The target is an HrpB1 family protein from the type III secretion apparatus of Burkholderiales bacteria. Its binding site is a broad, mostly helical surface where hydrophobic side chains lie among charged and polar ones.

The target sequence is: MDETQLPDDPVAALAVRLVEALRDDRLDEAETLLDEMNAMSPETEEHLIFPVLIAIQRGYITEALQYLNTLGEDTAPELKALCLNILGDPTWHYHAQQCLESDDPHVRKAMRQLLEMEPEDEPAALAA

The starting design is a 63-residue minibinder that meets the site with two helices joined by a loop: SVEELERELEAEIRAQFARSIDELRDGRPTDPEEIYYFLFQVYVRRAVGRRRARRAIERLRRQ

The predicted pose of the binder on its target:
């Protein structure tokens, strides 16, 4: 049996609709779409970004941080740094600096932005 | 006024956020991970922009 080359086009479609709901501040719809995504794709790792961002958009940053803290120290430290930054909690800086050592280039890029550092340059023919 | 400047800066931040979302949609991403990290970066950029705006306004109020 040969599947298509794409693993979850329907999940990506729901994610785009969720992002549009966030753009328009239609947060009940965003939560409904997240529930549909969870039902379709039970992979838990992808779920952390959306529920946290929905909570941030609702203004529940402290609750988002508390939720993240219940999930373990290694879970989504970049999201913790963002929540702390929004709250004005000075420990955000320490957490963001720890993320600069992440193996994930997306995490490093986002945290360099949060820290207002210069982006990492790829060495390939830099003179752009 | 300072309050008017704050509203203008916030409006600009919201406009950039909406444009970033439209660009994501127009790019037709096929990988949910790409969507997750792009959206995260949009929120980080928003937080940085708001922090910079607050600093600028505090400087004006101290003058």
């Amino acid at each position: 049996m040969d599947e298509t080359q794409l693993p979850d086009d329907p999940v990506a479609a729901l994610a785009v609709r969720l992002v549009e709901a966030l753009r328009d501040d239609r947060l009940d719809e965003a939560e409904t779409l997240l529930d549909e995504m969870n039902a379709m794709s039970p992979e838990t790792e992808e779920h952390l970004i959306f529920p946290v961002l929905i909570a941030i958009q609702r203004g529940y940053i402290t609750e988002a941080l508390q939720y993240l803290n219940t999930l373990g120290e290694d879970t989504a430290p970049e999201l913790k740094a963002l929540c702390l930054n929004i709250l004005g909690d000075p420990t955000w800086h320490y957490h963001a600096q720890q993320c600069l050592e992440s193996d994930d280039p997306h995490v490093r890029k986002a945290m360099r932005q949060l820290l207002e550092m210069e982006p990492e340059d790829e060495p390939a023919a830099l003179a752009a | 006024s300072v309050e008017e400047l704050e509203r203008e800066l916030e409006a600009e931040i919201r406009a950039q956020f909406a444009r970033s979302i439209d660009e994501l949609r127009d790019g037709r991403p096929t990988d949910p991970e790409e969507i997750y990290y792009f959206l995260f970066q949009v929120y980080v950029r928003r937080a940085v922009g708001r922090r910079r705006a607050r600093r600028a306004i505090e400087r004006l109020r101290r003058q």

All structures and binding outcomes here are predicted by a computational model, not measured in an experiment. Each variant makes swaps in the parent sequence, meaning the best binder design so far.

## A tyrosine at 35

What happens with D to Q at position 22, I to Y at position 35 and R to D at position 55? The variant scores far below the starting design.

Binder D22, in the first helix, loses its salt bridge to target R23, and binder R55, in the second, loses its bridge to target E116. The tyrosine meets target A12 and A15 just as isoleucine does, so the missing charge pairs are the more visible explanation.

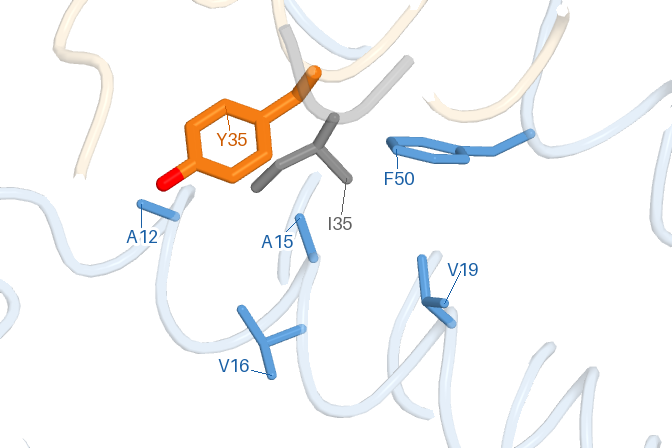
I to Y at position 35 near target A12, A15 and V16, with the old side chain gray, the new one orange and target residues blue. Here and below, any dashes link polar atoms that lie close in one sampled model; the text counts only contacts that most of the models share.

## A methionine and two alanines

How about I to M at position 35, Y to A at position 36 and L to A at position 39? These second-helix swaps are predicted to boost binding, and the variant becomes the parent sequence.

Methionine keeps target A15 and trades A12 for V16 and V19. Binder A36 gives up target E46 but retains I49 and F50, while binder A39 only grazes leucine's partners, target V19, F50 and L53. Smaller side chains may let the helix settle closer, which would fit the new contacts from binder E34 and F38 to target H106.

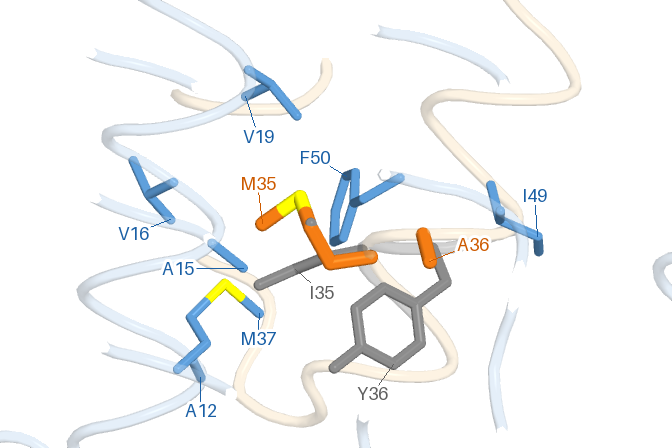
Y to A at position 36 and I to M at position 35, with target A15, V16, V19, I49 and F50.

## An asparagine at 43

What follows from A to I at position 18, P to L at position 29 and Y to N at position 43? By the model, this variant is much less likely to bind.

Binder Y43 lies against target L53, I56 and Q57 and hydrogen-bonds to Q57. The shorter asparagine reaches only L53, and binder R46 also loses its bond to target Q57. Position 18 still meets target R23, and loop position 29 stays peripheral, making the lost ring the likeliest cause.

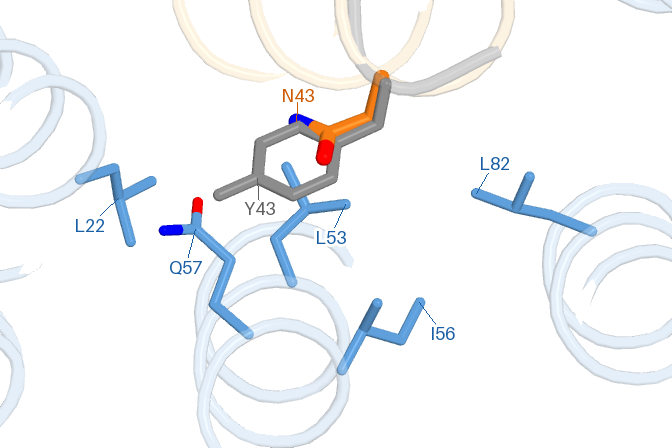
Y to N at position 43, with target L53, I56 and Q57.

## An aspartate at 41

What if P to L at position 29 comes with M to I at position 35 and Q to D at position 41? The combination scores above the parent sequence and takes its place.

Binder Q41 hydrogen-bonds to the backbone of target H106 and touches A110, whereas aspartate forms a salt bridge with target K109. The restored isoleucine covers target A12, A15 and V16, letting go of V19. Position 29 shifts from brushing target A12 to brushing P7. The charge pair plausibly helps, though no swap is tested alone.

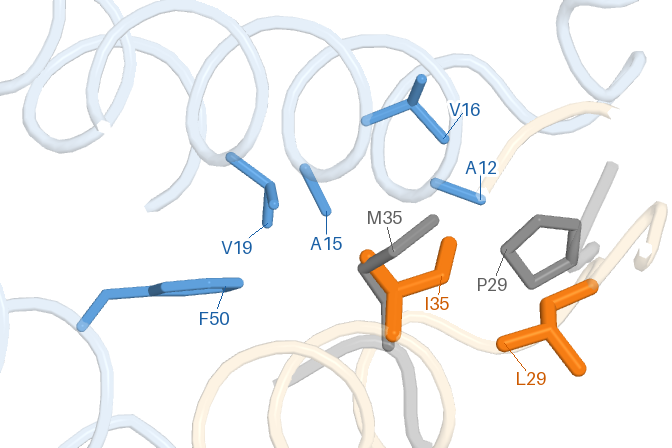
M to I at position 35 and P to L at position 29, with target A12, A15, V16 and V19.

## Midway along the second helix

How does the design respond to D to S at position 41, Y to R at position 43 and V to M at position 44? The swaps are predicted to diminish binding sharply.

Serine drops the bridge to target K109. Arginine reaches target L53 and L82 but abandons L22, I56 and Q57, and its charge probably suits those leucines poorly. Methionine exchanges target Q113 for L82 and M111.

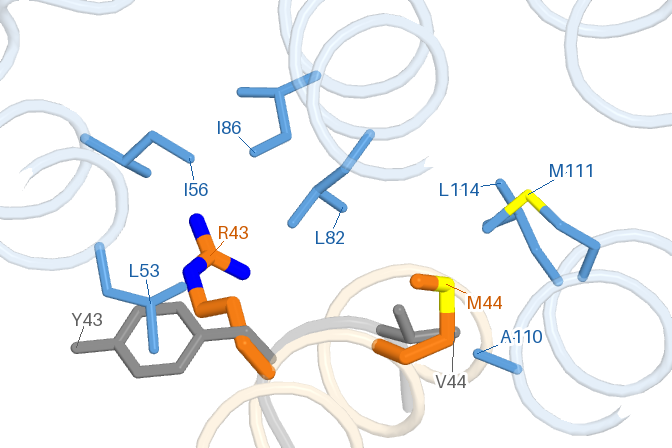
V to M at position 44 and Y to R at position 43, with target L53, I56, L82 and M111.

## A phenylalanine at 37

What comes of R to Q at position 25, Y to F at position 37 and V to I at position 44? This variant scores below the parent sequence.

Phenylalanine preserves the ring's contacts with target I49, H106 and V107 but has no hydroxyl to bond with E78. Glutamine turns the salt bridge with target E20 into a hydrogen bond and loses D2, L6 and V16. Isoleucine trades target A110 for L82. The thinner polar network may account for the drop.

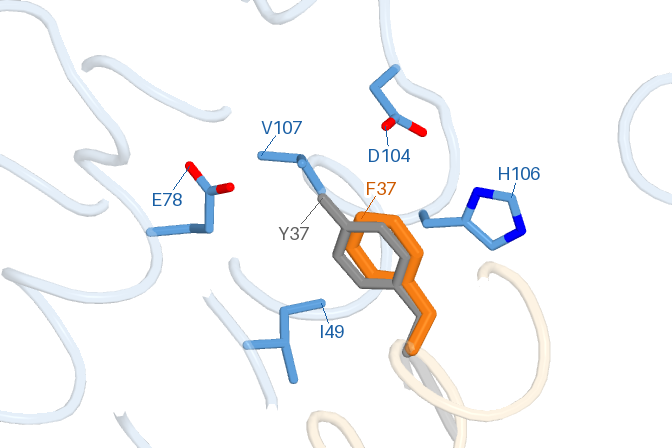
Y to F at position 37, with target I49, E78, H106 and V107.

## Arginines 46 and 51

Where do L to I at position 24, R to Q at position 46 and R to M at position 51 lead? The model finds the result far less likely to bind.

Isoleucine holds target V16 but not V19, and glutamine loses arginine's hydrogen bond to target Q57. Methionine still rests on target W92, yet cannot pair with E116. Arginine seems suited to position 51 because it offers both a long hydrocarbon stem and a charged tip.

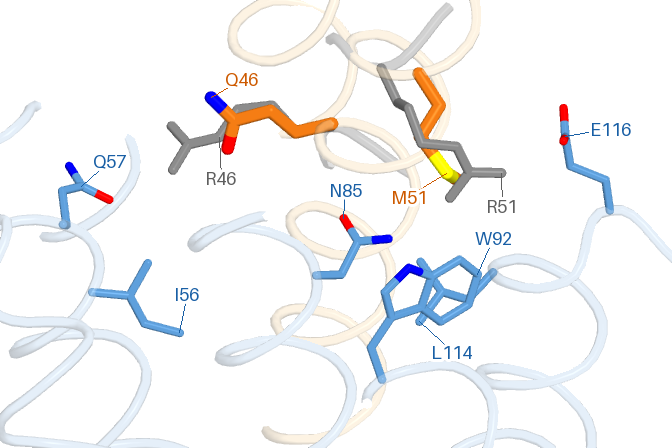
R to M at position 51 and R to Q at position 46, with target Q57, W92 and E116.

## A glutamate at 37

What is the effect of R to F at position 28, E to N at position 34 and Y to E at position 37? Together they are predicted to diminish binding greatly.

Glutamate keeps target H106 but loses I49, V107 and the bond to E78. It also sits near target D104, where repulsion is likely. Asparagine gives up a hydrogen bond to target H106, and loop position 28 loses its faint contact with target Q5.

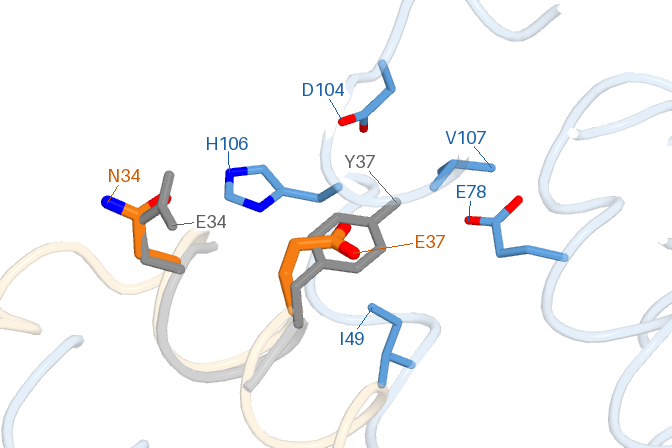
Y to E at position 37 and E to N at position 34, with target E78, D104 and H106.

## An isoleucine at 43

How do Y to I at position 43, R to F at position 45 and R to K at position 46 fare? They score far below the parent sequence.

Isoleucine touches target L53 and Q57 but loses L22, I56 and the hydrogen bond. Phenylalanine forfeits a bond to target Q113. Lysine leaves target Q57 for the backbone of L22 and R23 and a salt bridge with D25, gains that apparently cannot cover the losses.

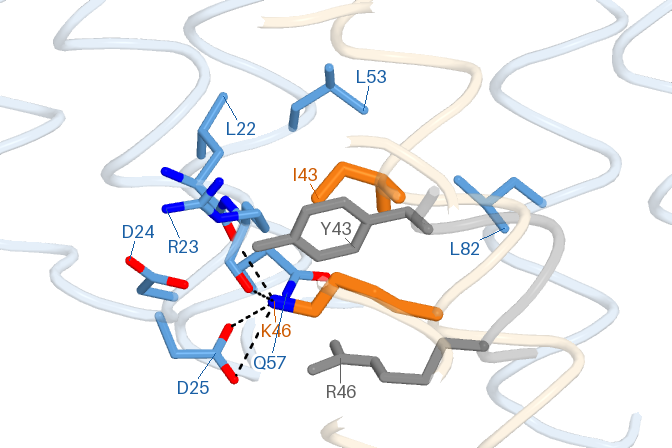
Y to I at position 43 and R to K at position 46, with target L22, R23, D25, L53 and Q57.

## Asparagines at 48 and 52

What about T to F at position 30, V to N at position 48 and R to N at position 52? Binding becomes much less likely, by the model.

Binder V48 nestles against target L114 and E116, while its replacement bonds to the backbone of target Q113. At position 52, the salt bridge to target E116 becomes a hydrogen bond. These bonds look like poor substitutes for hydrophobic contact and charge pairing, even with the loop's new phenylalanine resting on target P7.

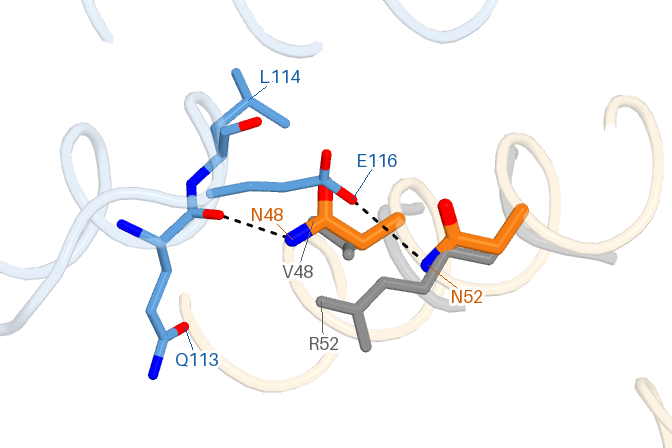
V to N at position 48 and R to N at position 52, with target Q113, L114 and E116.

## A threonine at 37

What do D to L at position 22, T to I at position 30 and Y to T at position 37 bring? The variant scores below the parent sequence.

Threonine retains only target H106, probably being too short to span I49, V107 and E78. Leucine cannot form aspartate's salt bridge with target R23. Position 30 skims target P7, D9 and A12 with either side chain.

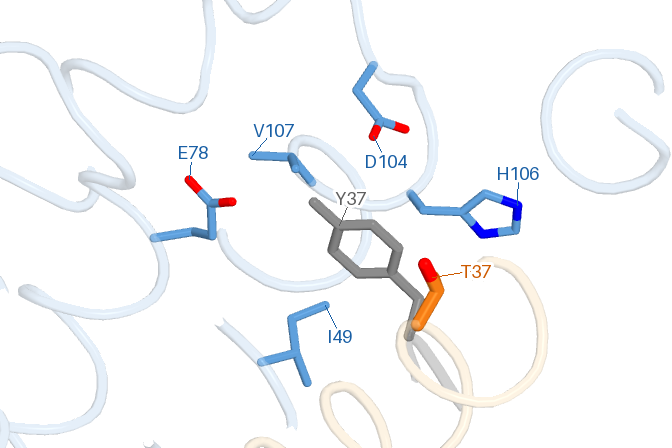
Y to T at position 37, with target I49, E78, H106 and V107.

## Along the first helix

How does binding change with F to Y at position 17, L to I at position 24 and R to H at position 25? It is predicted to diminish steeply.

Histidine touches target Q5 and hydrogen-bonds to E20, but lacks arginine's salt bridge and its reach to target D2, L6 and V16. Isoleucine again loses target V19. Tyrosine settles against target R23, while binder A18, I21 and D22 all lose hold of that residue.

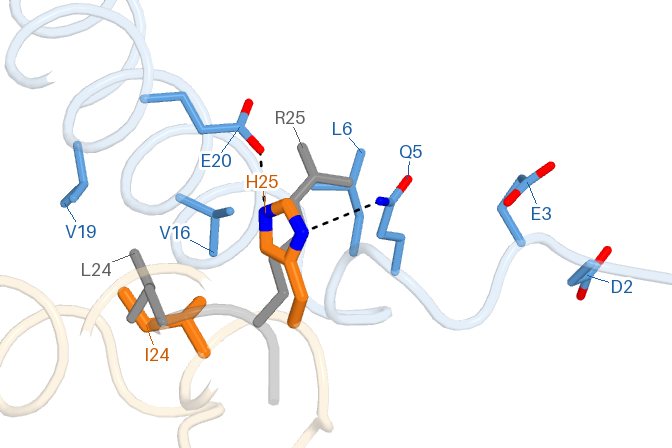
R to H at position 25 and L to I at position 24, with target Q5, V16, V19 and E20.

## A glutamine at 39

What results from E to Q at position 33, A to Q at position 39 and R to Y at position 55? This design scores far below the parent sequence.

Neutralizing position 33 removes an acid near target E46 and D104, which should ease repulsion. However, tyrosine loses the bridge to target E116, and binder Q39 puts a polar amide against target V19 and L53, where alanine simply meets V19. Either change could outweigh the relief.

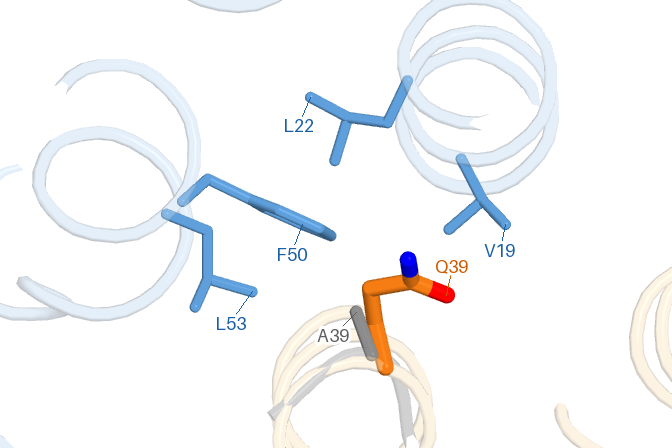
A to Q at position 39, with target V19, L22, F50 and L53.

## An alanine and two lysines

What happens after I to A at position 35, R to K at position 51 and R to K at position 52? By the model, the variant is far less likely to bind.

Alanine keeps target A15 but no longer covers A12 or V16. Both lysines only brush target E116, where the arginines form salt bridges, and position 51 loosens from target W92. Positive charge alone may be insufficient without arginine's reach and broad tip.

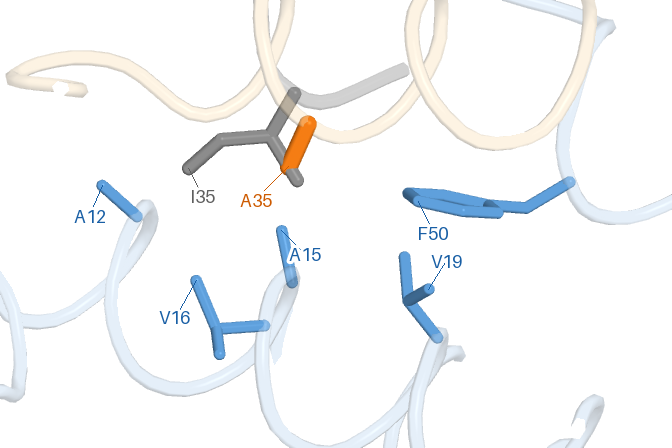
I to A at position 35, with target A12, A15 and V16.

## Aromatics around the loop

How about R to F at position 25, L to Y at position 29 and R to S at position 52? These swaps are predicted to diminish binding.

Phenylalanine lies against target V16 and E20, but cannot bridge to E20 or bond to the D2 backbone. Serine gives up the salt bridge with target E116. Position 29 still just grazes target P7, so the arginine replacements are the likelier causes.

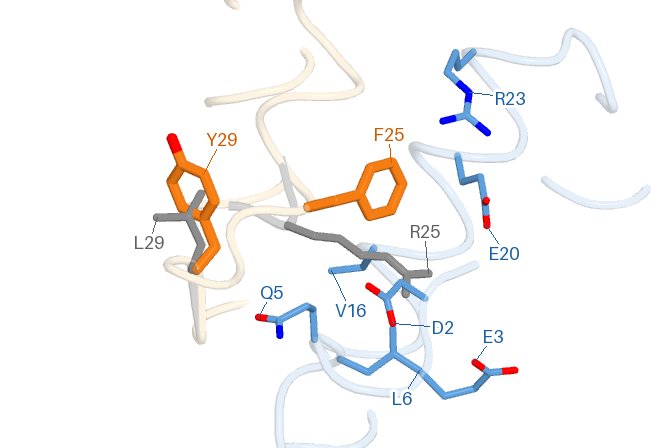
R to F at position 25 and L to Y at position 29, with target D2, V16 and E20.

## Reversing the charge at 33

Where do E to K at position 33, D to N at position 41 and Y to H at position 43 leave the design? It scores far below the parent sequence.

Lysine replaces a like-charge encounter with a salt bridge to target D104. Meanwhile, asparagine trades the bridge to target K109 for a hydrogen bond to Q113. Histidine keeps target L53 and the bond to Q57 but loses L22 and I56, hinting that tyrosine's wider coverage matters too.

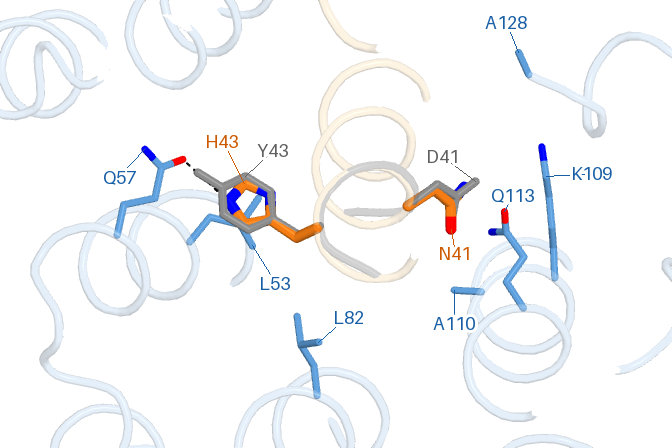
Y to H at position 43 and D to N at position 41, with target L53, Q57, K109 and Q113.

## Two leucines and a proline

What follows from I to L at position 21, R to L at position 25 and A to P at position 47? The model makes this variant much less likely to bind.

Binder L21 retains target R23 but loses V19 and E20. Binder L25 merely rests against target E20, with the rest of arginine's network gone. Position 47 has only light target contact either way, but proline lacks a backbone hydrogen-bond donor and may distort the second helix.

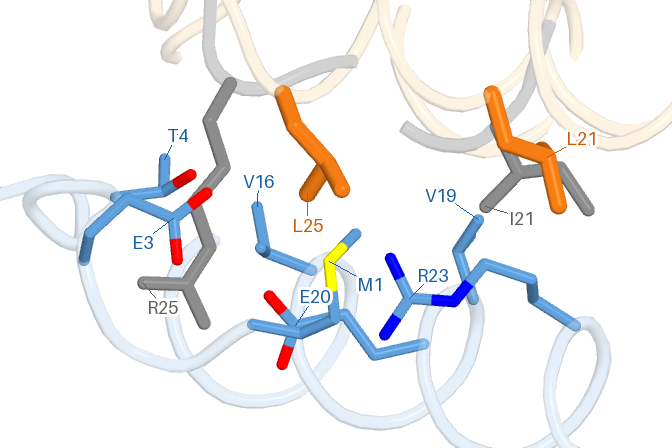
R to L at position 25 and I to L at position 21, with target V16, V19, E20 and R23.

## A tryptophan at 44

What comes of D to V at position 22, V to W at position 44 and V to T at position 48? The set is predicted to diminish binding substantially.

Tryptophan keeps target L114 and trades A110 and Q113 for A81, L82, W92 and M111. Threonine loses target L114 and E116, and position 22 loses its bridge to target R23. The large ring finds new partners, but its bulk may unsettle the neighboring interface.

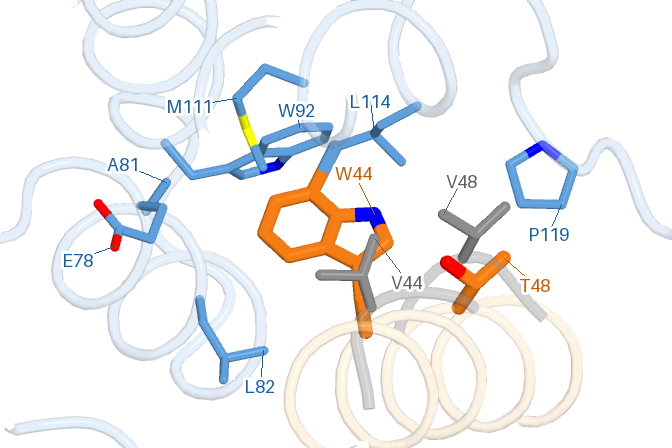
V to W at position 44 and V to T at position 48, with target L82, W92, M111 and L114.

## What this target wants

The best design is the fourth variant, which scores far above the start. It carries P to L at position 29, Y to A at position 36, L to A at position 39 and Q to D at position 41, with position 35 back at isoleucine.

Its sequence is: SVEELERELEAEIRAQFARSIDELRDGRLTDPEEIAYFAFDVYVRRAVGRRRARRAIERLRRQ

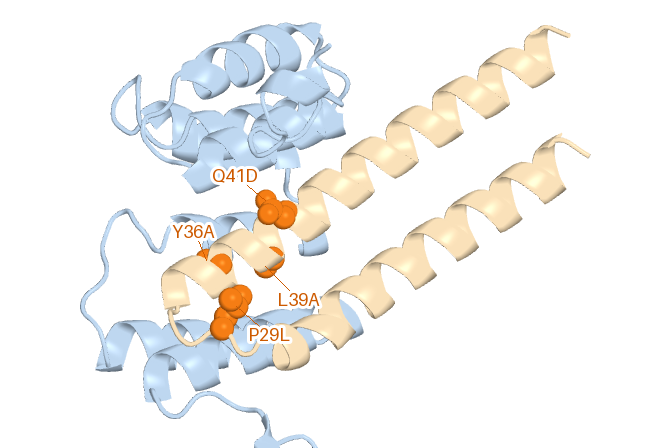
The final complex, with the target pale blue, the binder pale orange and side chains that differ from the start as orange spheres.

Because the swaps come in groups, lessons about single positions are inferences. The predictions favor a hydrophobic center with carefully sized side chains. Binder I21, L24 and I35 cover the target helix running from A12 to R23, and small alanines at 36 and 39 face target I49, F50 and V19. Compact valines at 44 and 48 meet target L114. Binder F40 sits among target L79, L82 and M111, though no variant tests it.

Tyrosine is favored at 37 and 43, where it combines ring contacts with hydrogen bonds to target E78 and Q57, respectively. Around this center, the model prefers complementary charges: aspartates at 22 and 41 for target R23 and K109, arginine at 25 for target E20, and arginines at 51, 52 and 55 for target E116. Binder R45 and R46 add hydrogen bonds to target Q113 and Q57.

The predictions argue against replacing either tyrosine, breaking those salt bridges or assuming that lysine can stand in for arginine. They also disfavor variants with polar residues at 39 or 48, extra bulk at 44, or a proline in the middle of the second helix.